# Designing a minibinder against a cadmium efflux system accessory protein

The target is the cadmium efflux system accessory protein from Chlorobiales.

Target sequence (possibly one domain of the protein): MGKKIVIEEDEVKKWNLKMPDEMLSVVSNRFKLLSEPMRLKILRALCEHERTVQDIVNEVGASQANISKHLALMHDNGVVNRRKEGLKCYYRISDDSIIFACYLISKSVVENLQDRLSWLQKVDSDLSS

Starting minibinder sequence: SEEEAEERRERENEEDSRFLLHFLDYLERRMRYDLRWGEDEDEVRREFRKSRRRMRAMMAILFDGDDERREEMYRAIDEREERIFDR

All structures and binding effects described here are predicted by computation, and none has been measured.

## 1. M58L

M58L is predicted to be harmless, scoring about level with the starting design, which serves as the first template. In binder helix 2, M58 lies against the target's F100, Y103 and L104. The shorter leucine keeps F100 and L104 but no longer reaches Y103, suggesting that this last contact is dispensable. With no clear gain, the template keeps methionine.

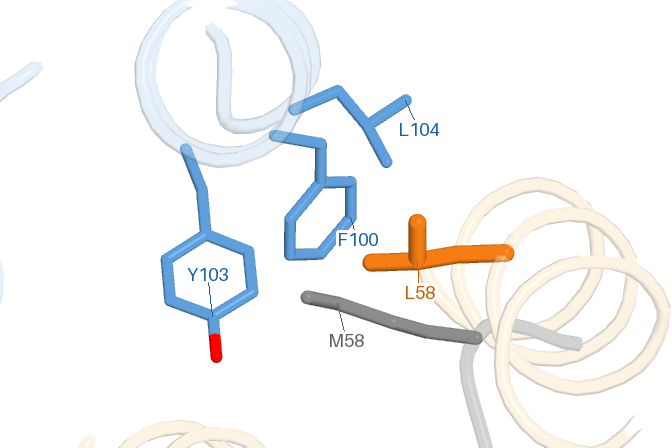
M58L beside target F100, Y103 and L104, with the old side chain in gray, the new one in orange and the target's residues in blue. Only one of the repeated predictions is pictured each time, with dashes for its possible hydrogen bonds; some don't hold up in repeat predictions, and the text doesn't count them.

## 2. E15K/F19L/F23M/R53L

E15K/F19L/F23M/R53L is predicted to bind far worse and is dropped. In the template, two rings on binder helix 1 cover a largely hydrophobic patch: F19 meets target I99, F100 and Y103, and F23 meets target D96, I99 and F100. Binder E15 only grazes target Y103, and binder R53 has no lasting partner.

The variant cannot be placed reliably on the target, so its contacts are unknown. Losing the rings is a plausible cause, but the four substitutions cannot be separated.

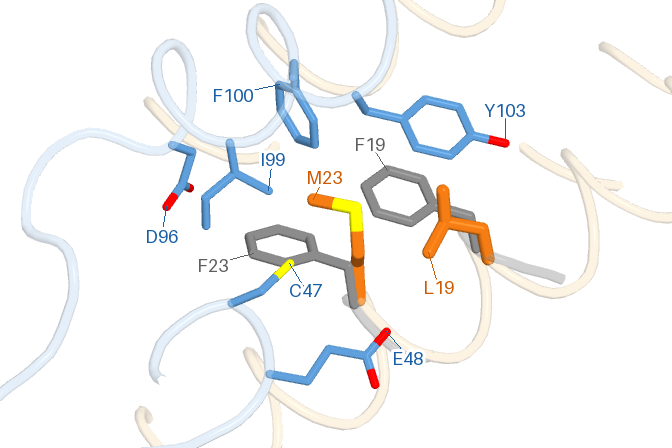
F23M and F19L, with the variant laid onto the earlier design's pose, near target C47, E48, D96, I99, F100 and Y103.

## 3. F19P/F23Y

F19P/F23Y scores below the template, which stays unchanged. The same two binder rings are altered, and the binding mode is again uncertain. Proline removes the aromatic surface at 19 and lacks the backbone NH that a helix needs, while tyrosine adds a hydroxyl at 23 that the site would have to accommodate. Either could be responsible.

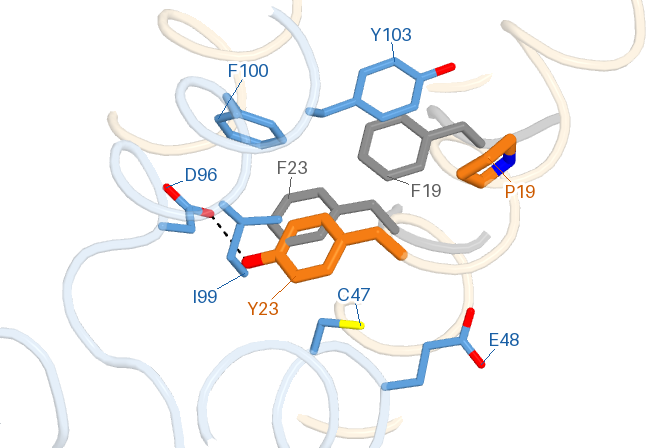
F23Y and F19P near target C47, E48, D96, I99, F100 and Y103.

## 4. E15Q/R30M/Y33R/R70K

With E15Q/R30M/Y33R/R70K, the modelled interface improves, and this variant becomes the template. Binder R30 had rested against target R92, placing positive charge beside positive charge. The neutral M30 still lies along R92 and also touches target E50. Binder Y33 had hydrogen-bonded to target R83 and E85. Its replacement, R33, forms a salt bridge with E50 instead, although it stays against the like-charged R83.

Binder Q15 brushes target Y103 as E15 did, and position 70 in helix 3 remains free of steady contacts. Elsewhere, binder R29 gains a hydrogen bond to the backbone of target E48, and binder L62 reaches target K107. Better charge matching around R92 and E50 is a reasonable explanation, though no single substitution can take the credit.

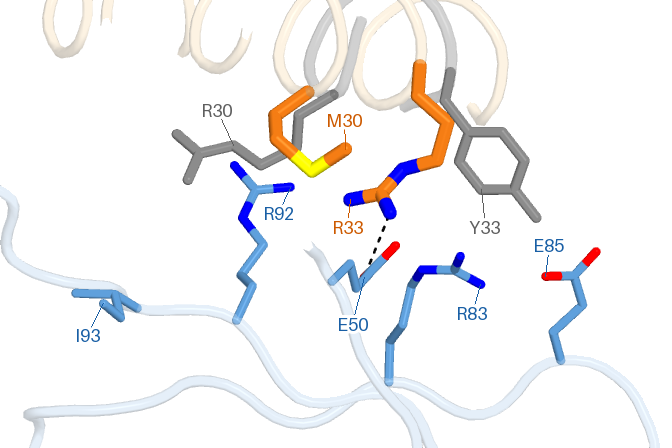
Y33R and R30M near target E50, R83, E85, R92 and I93.

## 5. E10D

E10D is computed to be neutral and is not carried forward. Neither acid at this position in binder helix 1 holds a contact with the target, so shortening the side chain while keeping its charge appears to matter little.

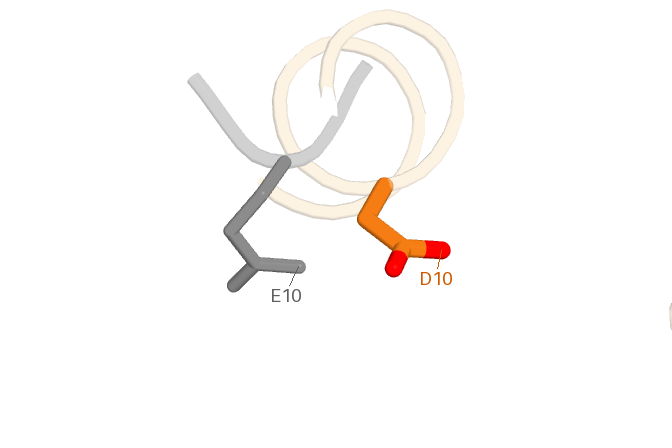
E10D, with no target residue close enough to be drawn.

## 6. F23H

F23H is predicted to be helpful and joins the template. Binder F23 lay against target D96, I99 and F100, but had no polar group to offer the aspartate. Histidine keeps a flat ring against D96 and F100, gives up I99 and adds a hydrogen bond to D96. A small polar ring seems well suited to this border between an acid and a hydrophobic patch.

Along with these changes, binder W37 comes to rest on target R83, and binder M58 loses touch with target Y103.

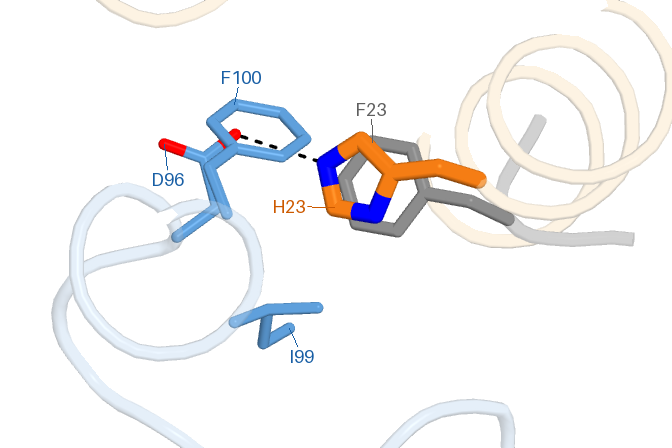
F23H beside target D96, I99 and F100.

## 7. D16M/F19L

D16M/F19L is computed to be strongly unfavorable and is set aside. In the template, binder D16 hydrogen-bonds to target Y103 and forms a salt bridge with target K107, and methionine can reproduce neither interaction. Leucine at 19 offers less surface than phenylalanine to target I99, F100 and Y103. The prediction settles on no dependable arrangement for the complex, and either loss, or both, could be the reason.

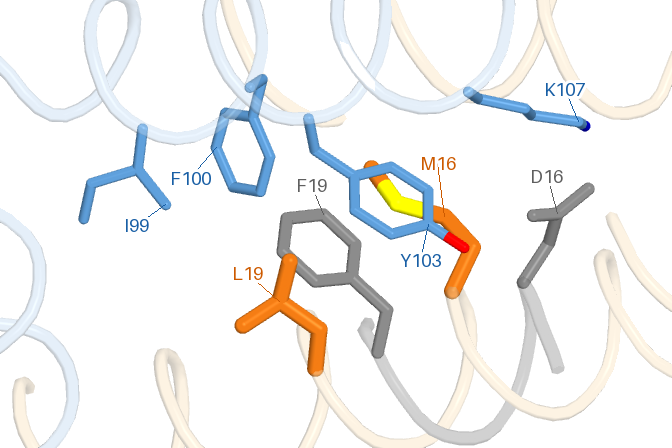
F19L and D16M near target I99, F100, Y103 and K107.

## 8. R8I/F19A

R8I/F19A is predicted to bind worse, so the template stands. Binder R8 has a hydrogen bond to target Q114 in the template, whereas I8 makes no stable contact. A19 still touches target Y103 but is too short to reach I99 and F100, and binder M58 regains its contact with Y103. Uncovering the hydrophobic patch is the likelier cost, although this pair does not isolate it.

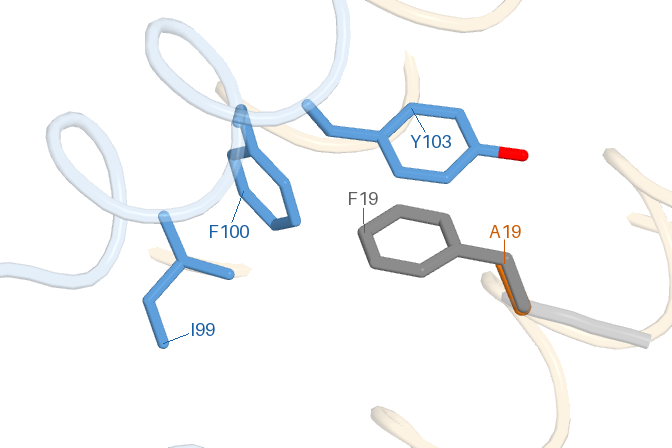
F19A beside target I99, F100 and Y103.

## 9. R8K

R8K scores about the same as the template, which retains arginine. Lysine keeps the binder's positive charge but loses the hydrogen bond to target Q114. That bond therefore seems to contribute little, which points further toward F19A as the source of the previous variant's decline.

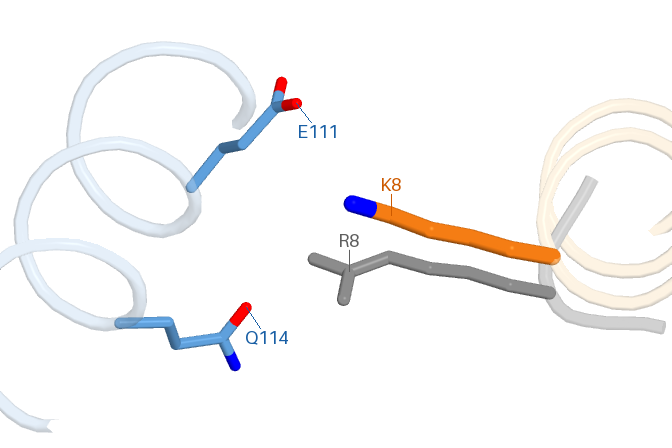
R8K near target E111 and Q114.

## 10. Q15I/M30E/A57K/L62M

The modelled interface deteriorates sharply with Q15I/M30E/A57K/L62M, and none of these substitutions is kept. Binder M30 had lain against target E50 and R92. E30 forms a salt bridge with R92, but also brings its negative charge close to E50. In helix 2, binder L62 had rested on target L104 and K107, whereas M62 meets Y103 instead. Binder I15 still only skims target Y103, and position 57 has no lasting contact before or after.

Repulsion from E50 and the rearrangement at 62 are both possible causes. The new salt bridge does not make up for them or for any other cost.

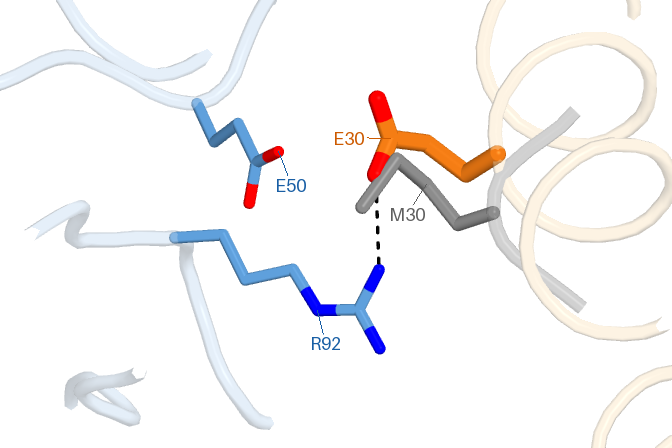
M30E beside target E50 and R92.

## 11. R29L

R29L is predicted to be very harmful, and arginine stays. In the template, R29 reaches from binder helix 1 to hydrogen-bond with the backbone of E48, in a target loop. Leucine is shorter, has no side-chain donor and makes no persistent contact. Since this is the only substitution, the arginine itself appears important, probably for holding the loop and perhaps also for its charge near the acidic target residues E48 and E50.

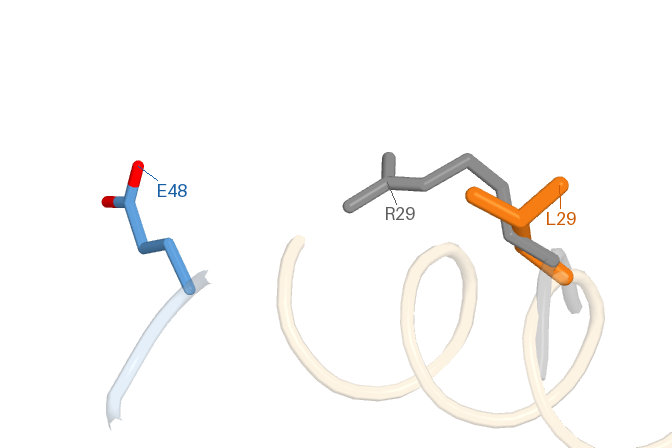
R29L near target E48.

## 12. R8H/D16V

R8H/D16V scores far below the template and is discarded. Binder H8 loses the hydrogen bond to target Q114. Binder V16 touches target K107, but has neither the aspartate's salt bridge to it nor its hydrogen bond to target Y103. Binder L62 also slips off K107, while binder M58 returns to Y103.

Because R8K lost the Q114 bond without a predicted penalty, D16V is the stronger suspect. Simple contact with K107 seems a poor replacement for charge pairing.

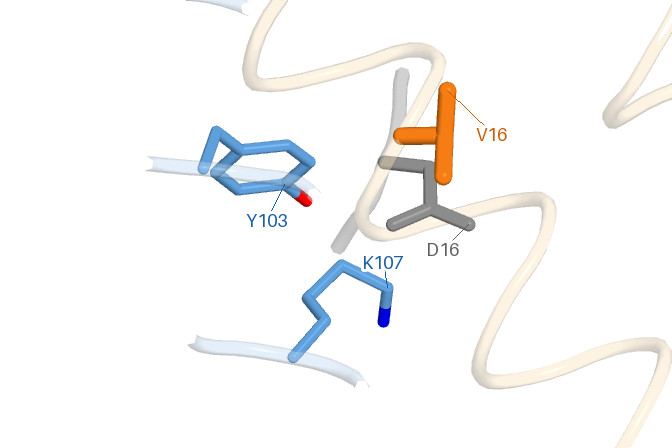
D16V beside target Y103 and K107.

## 13. H22R/E82R

H22R/E82R is predicted to bind better and becomes the new template. In helix 1, binder H22 had a hydrogen bond to target E48. The longer, positively charged R22 lies along E48 and forms a salt bridge with it. The gain comes despite binder M30 losing contact with target E50 and binder W37 with target E85.

Position 82 in binder helix 3 has no steady partner with either residue. The salt bridge is thus the more direct explanation, but an effect of the charge reversal at 82 cannot be excluded.

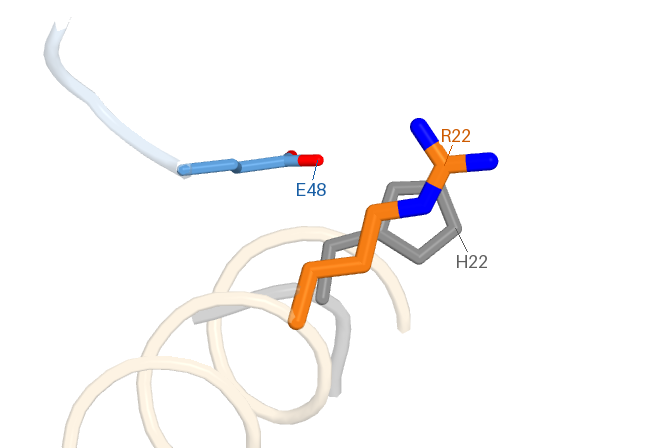
H22R beside target E48.

## 14. R29W/M30D/R53K/M58S

R29W/M30D/R53K/M58S is computed to be highly unfavorable, leaving the template as it is. The variant has no trustworthy placement on the target, so the causes can only be inferred. W29 replaces the binder arginine that bonds to the backbone of target E48. D30 swaps the methionine on target R92 for an acid in the neighborhood of target E50. S58 removes most of the hydrophobic side chain that covered target F100 and L104. R53K is a conservative change at a binder position without a regular contact.

The result agrees with the earlier declines involving positions 29 and 30, without separating their effects.

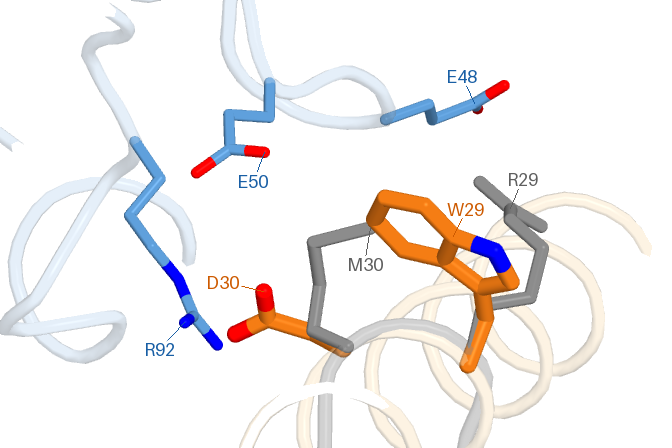
R29W and M30D, with the variant laid onto the earlier design's pose, near target E48, E50 and R92.

## 15. M58Y

M58Y is predicted to be harmful and is not adopted. Binder Y58 keeps the methionine's contacts with target F100 and L104 and adds Y103, while binder L62 loses target K107. The bulky, rigid ring may fit less easily here and disturb the neighboring packing. Touching more of the target does not by itself improve the prediction.

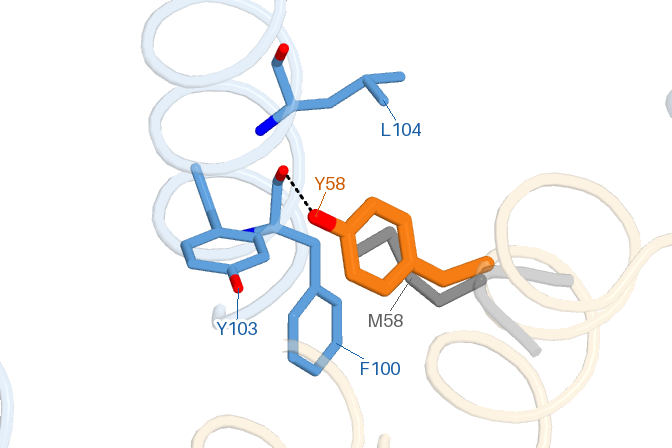
M58Y beside target F100, Y103 and L104.

## 16. M58L/D64R

M58L/D64R is predicted to be harmless but brings no clear benefit, so the template is retained. Binder L58 meets target F100 and L104 just as methionine does, and binder L62 picks up target Y103. Position 64, in a binder loop, makes no sustained contact with either charge. As in the first variant, leucine appears to be an adequate stand-in at 58.

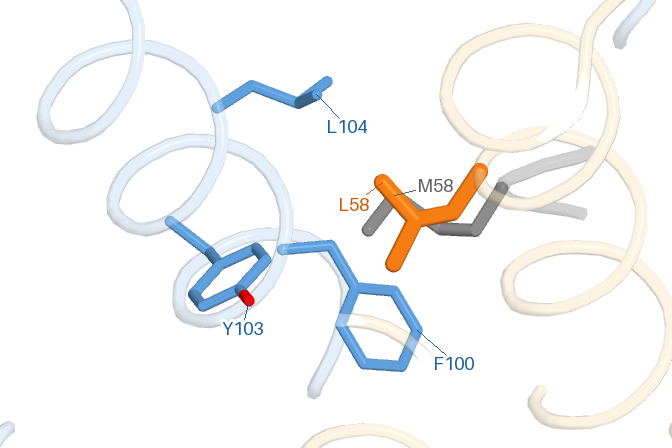
M58L beside target F100, Y103 and L104.

## The resulting design

The best design is variant 13, which carries E15Q/H22R/F23H/R30M/Y33R/R70K/E82R relative to the start. It scores far above the starting design, and its interface is predicted with confidence.

Final sequence: SEEEAEERRERENEQDSRFLLRHLDYLERMMRRDLRWGEDEDEVRREFRKSRRRMRAMMAILFDGDDERKEEMYRAIDERERRIFDR

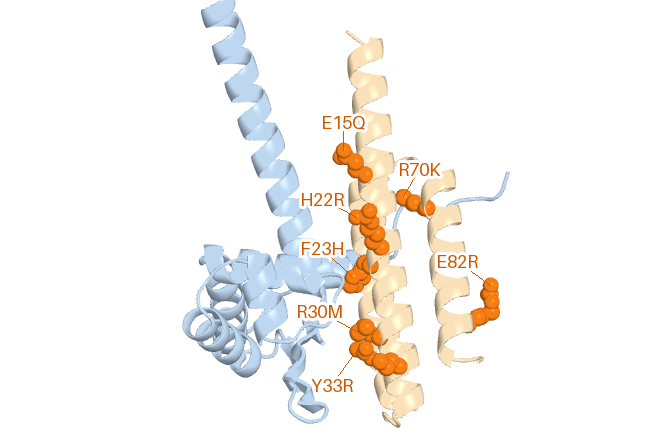
The whole final complex, with the target in pale blue, the binder in pale orange and the side chains that differ from the start as orange spheres.

## What this target wants from a binder

The predictions favor hydrophobic cover over the target's I99, F100, Y103 and L104. Binder F19 supplies it from helix 1, with M55, M58, I61 and L62 from helix 2. Every variant replacing F19 scores lower, though each carries other substitutions too. Position 58 accepts methionine or leucine, but tyrosine is disfavored.

Around this patch, the predictions favor matched polar partners. These include an aspartate at binder 16 for target Y103 and K107, and a histidine at binder 23 for target D96. Binder S51 and R54 also engage target D96, with R54 pairing with D95 as well, but neither was varied.

The target's acidic E48–E50 loop is best met by arginines at binder 22, 29 and 33, with the clearest evidence at 29. Binder 30, near both target E50 and R92, appears to suit a neutral methionine, leaving binder D34 to pair with R92.

The changes to avoid, on these predictions, are removing the ring at binder 19, making 16 or 29 hydrophobic, and putting an acid at 30. Conservative substitutions at peripheral binder positions such as 8 and 10 make little predicted difference.